# Tuning a minibinder against CsoS1D

The starting design is a 92-residue minibinder that lays two helices against the circularly permuted BMC domain of CsoS1D, a carboxysome shell protein from Prochlorococcus marinus subsp. pastoris. All structures and outcomes here are computed predictions, plausible but untested by experiment.

Target sequence: ELRTYVFLDSLQPQLAAYMGTVSRGFLPIPGDSCLWMEVSPGMAVHRVTDIALKASNVRLGQMIVERAFGSLALYHKDQSTVLHSGDVVLDAIGSEVRKRTKP

Starting binder: SRAKRAMDILGKRLLQVAQGKPIDQKAFERDLREFERLFREVVPKSAENERYLKDVVDELSAKAKDPEKRKKPSPHNTMRLAMIVAQAAQNQ

Modelled complex:
């Protein structure tokens, strides 16, 4: 189940630097597009991460697994690349896609 | 905007603590109180959001006061709160 879906068009520079200090994966660059997702149960994040990384060449920043939830951060300089991985993940878990539809 | 100001404060102080830079305690605490005020104005109220806010503010306050605590990894709620604030700032 998708809990949280946050798309950031352009990472604020200090946030990107902070994420770099805590990341065990790829380091974000200021201005990268970022997709951060939380899923439940926590173990589902492994499947979601695999789907996202196979759908496009997004870079995995971190993946955290807790008992109730798992989360991942994805980066790419192009927002369309990040959103494509997000769309493939949403389709795979059957979530309604209304969140990414613009008003 | 208030949401962008909240994100700027949070990003600055998160990074300052993570980098181990010297901290002016009065200025840091003033920023935390301003951040709390801005957060509550711009982020939808919920029990979960209040818990995340308290967890992060308490963590930052403790790390500002004790250099040994600055070396502890940030908890998951820190990133979650940062993303909530960043989304609010983007939507302004």
């Amino acid at each position: 189940e998708l809990r949280t879906y946050v798309f950031l068009d352009s990472l604020q520079p200090q946030l990107a630097a902070y994420m770099g200090t805590v990341s065990r994966g790829f380091l974000p660059i200021p201005g990268d597009s970022c997709l951060w997702m939380e899923v439940s149960p926590g173990m589902a994040v492994h499947r979601v991460t695999d789907i996202a990384l196979k759908a496009s060449n997004v870079r995995l920043g971190q993946m955290i697994v807790e008992r109730a939830f798992g989360s991942l951060a994805l980066y790419h300089k192009d927002q369309s690349t990040v959103l494509h991985s997000g769309d493939v993940v949403l389709d795979a878990i059957g979530s309604e896609v209304r969140k990414r539809t613009k008003p | 905007s208030r949401a962008k100001r909240a994100m700027d404060i949070l990003g600055k102080r998160l990074l300052q603590v993570a980098q181990g830079k010297p901290i002016d305690q009065k200025a840091f605490e003033r920023d935390l109180r301003e951040f709390e005020r801005l957060f509550r104005e711009v982020v939808p109220k919920s029990a979960e959001n209040e818990r995340y806010l308290k967890d992060v503010v308490d963590e930052l306050s403790a790390k500002a006061k004790d250099p040994e605590k600055r070396k502890k990894p940030s908890p998951h709620n820190t990133m979650r709160l940062a993303m909530i604030v960043a989304q609010a700032a983007q939507n302004q």

Binder helix 1 runs along the target's Q12, L15, A17, Y18 and T21. Helix 5 reaches from target Y18 and M19 across strands bearing V6, L8, W36 and E38. Each candidate mutates the template, meaning the best design so far.

## M7->V

What happens when M7, which lies against target Q12 and L15, shrinks to valine?

Predicted binding is about the same, and the template stays. V7 keeps target Q12 but loses target L15, a loss that new contacts elsewhere may offset.

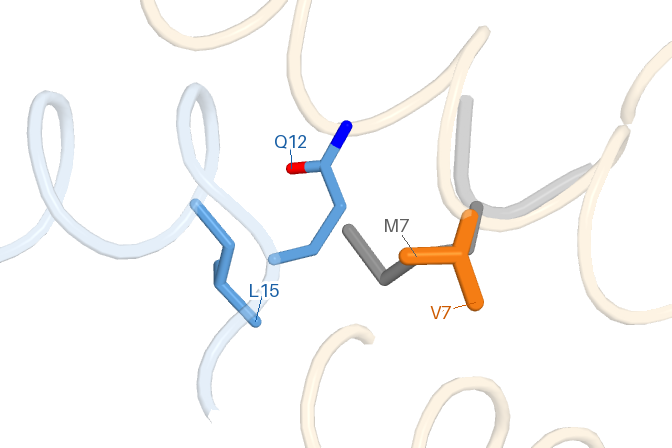
M7->V is shown beside target Q12 and L15, with the old side chain gray, the new one orange and target residues blue. In every panel, a dashed line is a polar contact in that particular model; a bond that most other predictions lack is treated as absent in the text.

## M79->H

M79 nestles among target Y18, M19 and W36. How does histidine fare there?

This candidate is predicted to bind worse and is dropped. H79 only grazes target Y18, V22, Q62 and I64. A rigid, polar ring probably fills this hydrophobic site less well than flexible methionine.

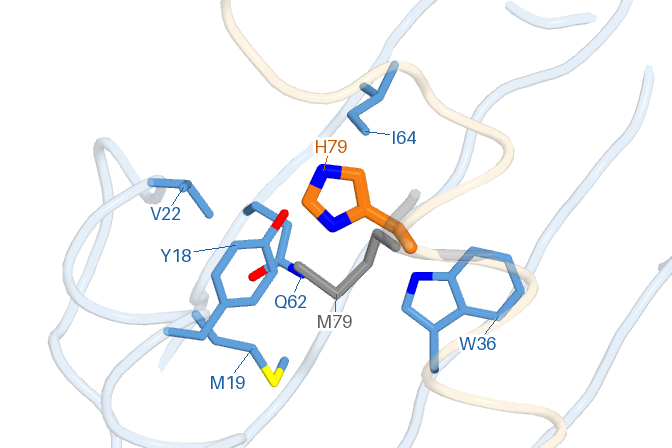
M79->H is shown among target Y18, M19, V22, W36, Q62 and I64.

## Q92->N

Does it matter if the terminal Q92, which has no lasting target contact, becomes asparagine?

The prediction hardly moves, so Q92 stays. N92 is equally detached, and small contact shifts elsewhere bring no net benefit.

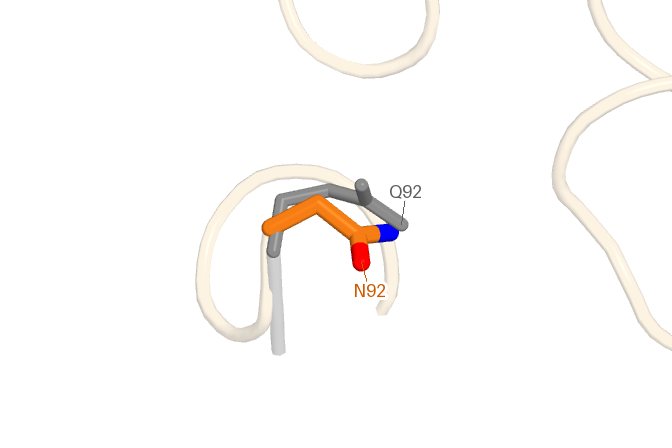
Q92->N is shown with no target residue close enough to draw.

## S74->L

S74, in a binder loop, hydrogen-bonds to target Y18. What comes of trading it for leucine?

The result is predicted to bind better and becomes the template. L74 rests against target Y18, although binder M79 loses touch with that ring. Nonpolar cover for the tyrosine seems worth more here than the hydrogen bond.

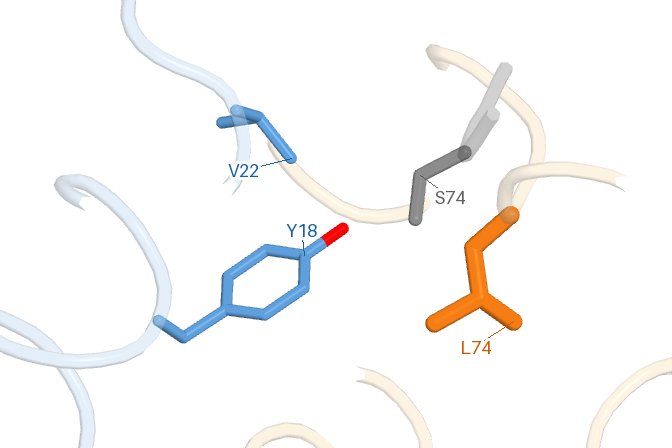
S74->L is shown with target Y18 and V22.

## M79->F

M79 now touches target M19 and W36. How does phenylalanine compare?

It is predicted to bind worse, so methionine remains. F79 keeps both neighbors and adds a backbone hydrogen bond to target Y18, but binder A18 and L74 lose that tyrosine, and binder D8 loses its bond to target Q12. As with histidine, a stiff ring may be the wrong shape.

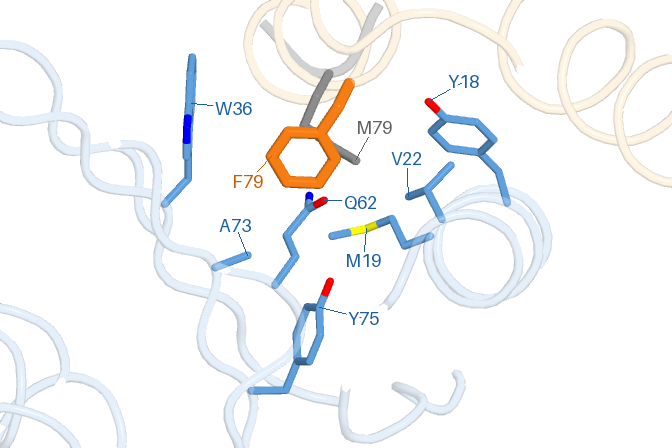
M79->F is shown among target Y18, M19, V22, W36, Q62, A73 and Y75.

## K12->Y

K12 just brushes target Q14. What does tyrosine do in its place?

Predicted binding is essentially unchanged, and the mutation is left behind. Y12 also skims target Q14, apparently too peripheral to bury its ring.

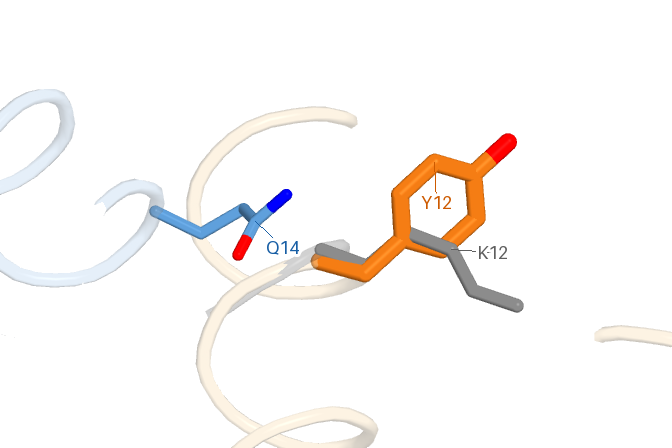
K12->Y is shown near target Q14.

## T78->V

T78 leans on target Y18. What if valine replaces its hydroxyl with a methyl?

The candidate is predicted to bind slightly worse and is set aside. V78 still meets target Y18, while binder L15 loses target Q14 and binder M83 loses target L8. The local contacts offer no clear explanation.

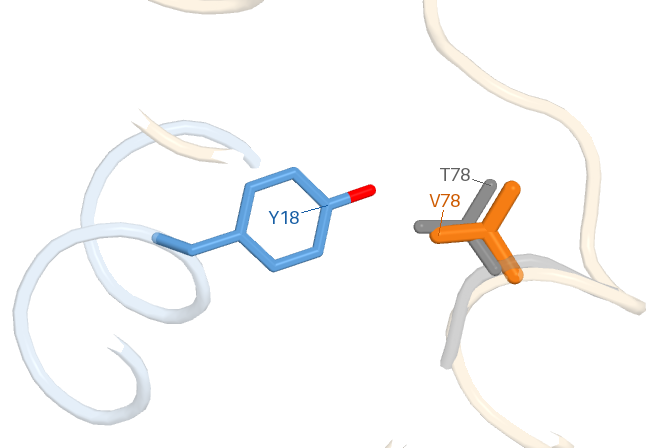
T78->V is shown against target Y18.

## G11->A

G11 makes only glancing contact with target Q12, Q14 and L15. What does adding a methyl do?

Alanine is predicted to bind slightly better and joins the template. It sits against target Q14 and L15, probably filling a small gap, and may also steady helix 1.

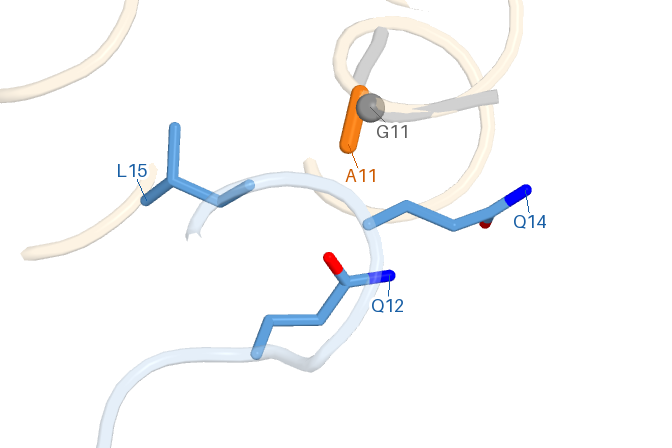
G11->A is shown with target Q12, Q14 and L15.

## D58->K

D58, on helix 3, has no persistent target partner. Does reversing its charge register?

Modelled binding stays level, and the template keeps D58. K58 finds no partner either, which likely explains the indifference.

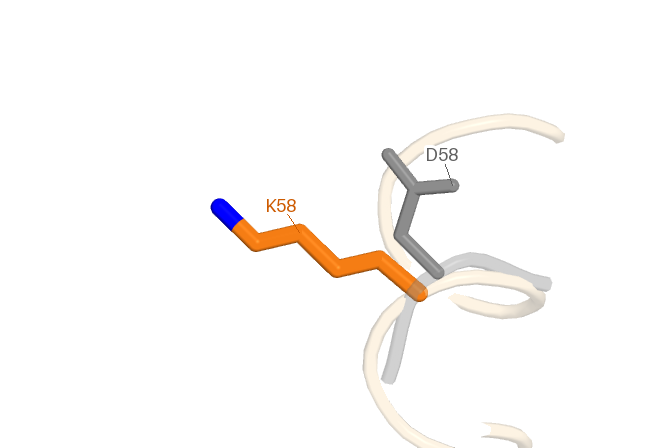
D58->K is shown with no target residue in drawing range.

## L14->I + H76->M

Binder L14 touches target Y18, while H76 currently meets target I64 and F69. What follows when both change?

The pair is predicted to bind better, and both mutations carry forward. I14 stays on target Y18, and M76 contacts target W36 and I64. Binder L15 and M79 gain target Y18, while binder R80 leaves target W36 and gains a salt bridge to target E66. Closer packing around these aromatics may be responsible, though this candidate cannot divide the credit.

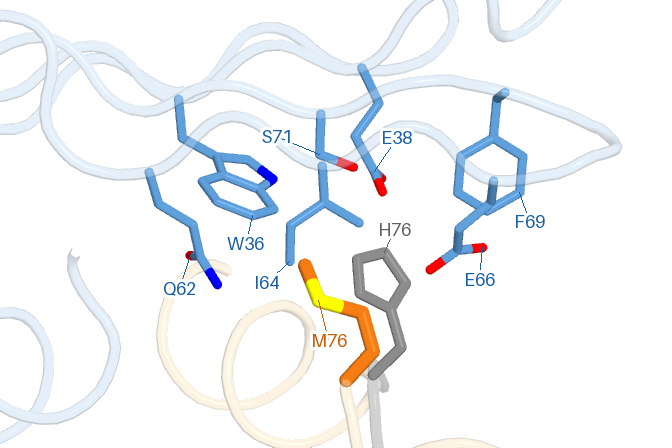
H76->M is shown among target W36, E38, Q62, I64, E66, F69 and S71.

## I14->L + M79->H

I14 touches target Y18, and M79 spans target Y18, M19 and W36. How do leucine and histidine do together?

They are predicted to bind far worse, and the template stands. L14 retains target Y18, but H79 trades methionine's partners for target V22 and a hydrogen bond to target Q62. Binder M76 also loses target W36. Vacating the hydrophobic site probably hurts, as with M79->H alone, though leucine may contribute.

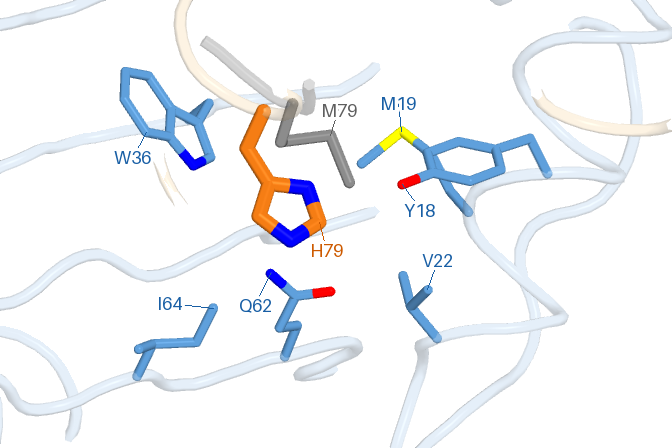
M79->H is shown with target Y18, M19, V22, W36, Q62 and I64.

## A11->G + A86->F

A11 contacts target Q14 and L15, and A86 contacts target L8. What if the first shrinks while the second grows?

This combination is predicted to bind far worse and is discarded. G11 scarcely reaches target Q14, while F86 spreads over target L8, Q12 and L15. Binder M7, D8 and A18 each lose contact with a partner, suggesting that the ring crowds a helix 1 already loosened by glycine.

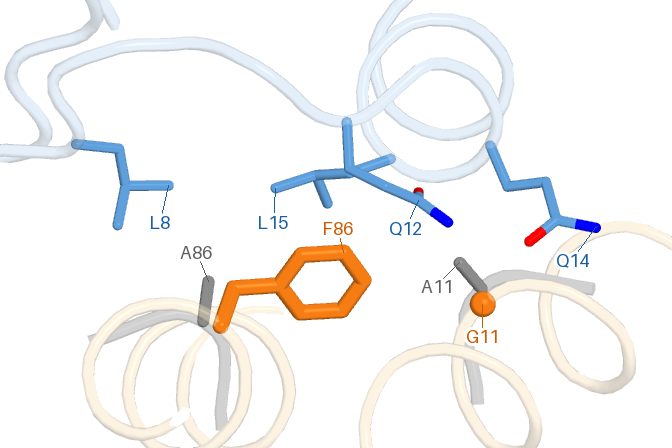
A11->G + A86->F is shown with target L8, Q12, Q14 and L15.

## L15->I + Q87->Y

Binder L15 lies across target Q14, A17 and Y18, and Q87 meets target V6. What do isoleucine and tyrosine bring?

Neither is kept, since the pair is predicted to bind worse. Both positions retain their partners, yet binder L74, M76 and R80 lose packing against target Y18, W36 and E38, respectively. The new shapes may shift the binder's seating, but neither can be singled out.

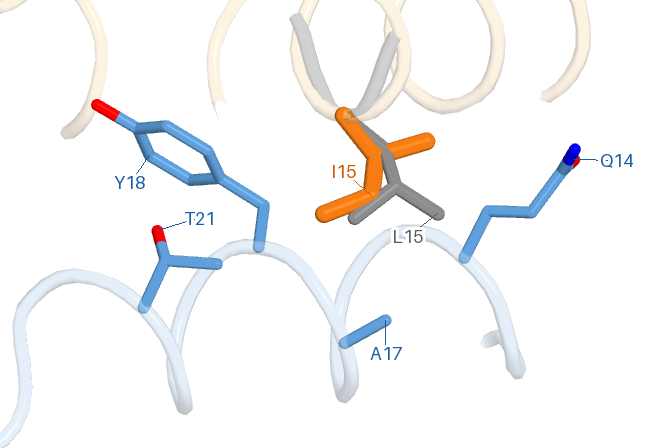
Binder L15->I is shown with target Q14, A17, Y18 and T21.

## M83->F + A86->V

M83 sits among target V6, L8, M19 and W36, with A86 also on target L8. How does enlarging both play out?

The candidate is predicted to bind far worse, leaving the template intact. F83 adds target C34 and V86 keeps target L8, but binder M7 and D8 lose their hold around target Q12. The combined bulk may prop helix 1 away.

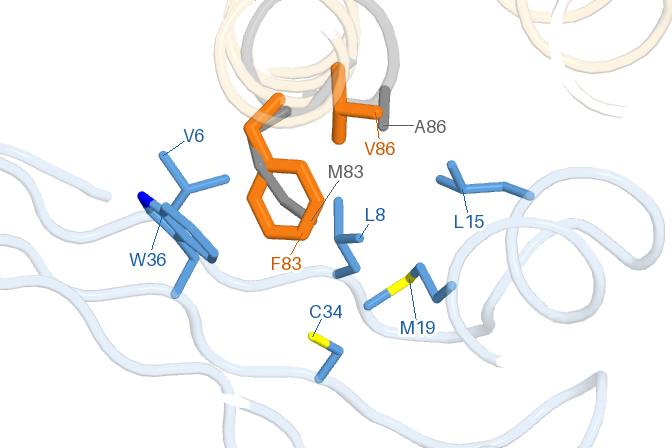
M83->F + A86->V is shown among target V6, L8, L15, M19, C34 and W36.

## M76->H + A86->F

M76 touches target W36 and I64, and A86 touches target L8. What happens with rings at both positions?

Predicted binding is about equal, so the template is retained. H76 keeps those partners and hydrogen-bonds to target S71. F86 again reaches target Q12 and L15, as binder M7 and D8 lose their contacts there. Gains and losses may cancel, and phenylalanine at 86 appears tolerable in some settings.

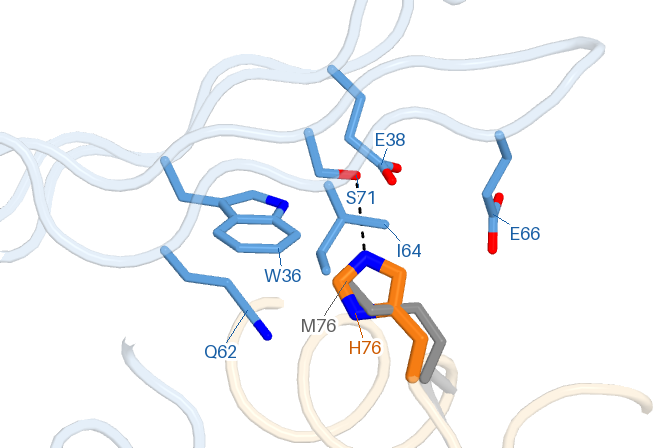
M76->H is shown among target W36, E38, Q62, I64, E66 and S71.

## I14->L

I14 rests on target Y18. What does restoring leucine alone do?

The reversion is predicted to bind worse, so I14 stays. L14 still meets target Y18, but binder M7, L15 and M76 lose target Q12, Y18 and W36, respectively. Isoleucine's shape seems to support the surrounding fit, and probably contributed to the gain from L14->I + H76->M.

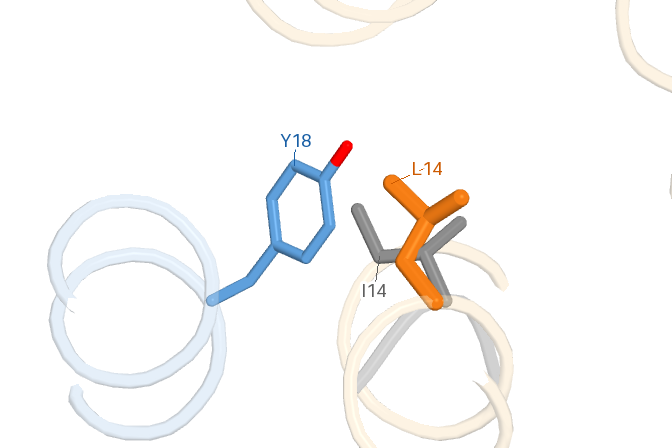
I14->L is shown against target Y18.

## What this target wants

The best design carries G11->A + L14->I + S74->L + H76->M. It is predicted to bind far better than the start, with a confidently modelled interface.

Final binder: SRAKRAMDILAKRILQVAQGKPIDQKAFERDLREFERLFREVVPKSAENERYLKDVVDELSAKAKDPEKRKKPLPMNTMRLAMIVAQAAQNQ

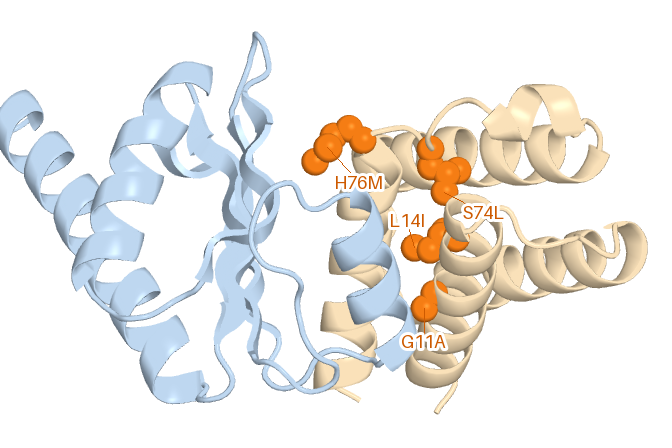
The final complex is shown with the target pale blue, the binder pale orange and side chains that differ from the start as orange spheres.

The predictions favor surrounding target Y18 with the binder's aliphatic I14, L15, A18 and L74, with threonine slightly preferred to valine at 78. Alanine suits binder position 11. Flexible methionines at 79 and 83 cover target M19 and W36, while the case for methionine over histidine at 76 remains open.

Polar contacts border this core: binder D8 bonds to target Q12, binder Q90 to the backbone of target F7 and D9, binder R80 to target E38 and E66, and binder E48 to target R3. No candidate tests these directly.

The predictions disfavor histidine or phenylalanine at 79, leucine at 14, and the pairs M83->F + A86->V, A11->G + A86->F and L15->I + Q87->Y. The mutations tried at 7, 12, 58 and 92 offer little. Overall, they favor modest nonpolar side chains that let both helices stay seated together.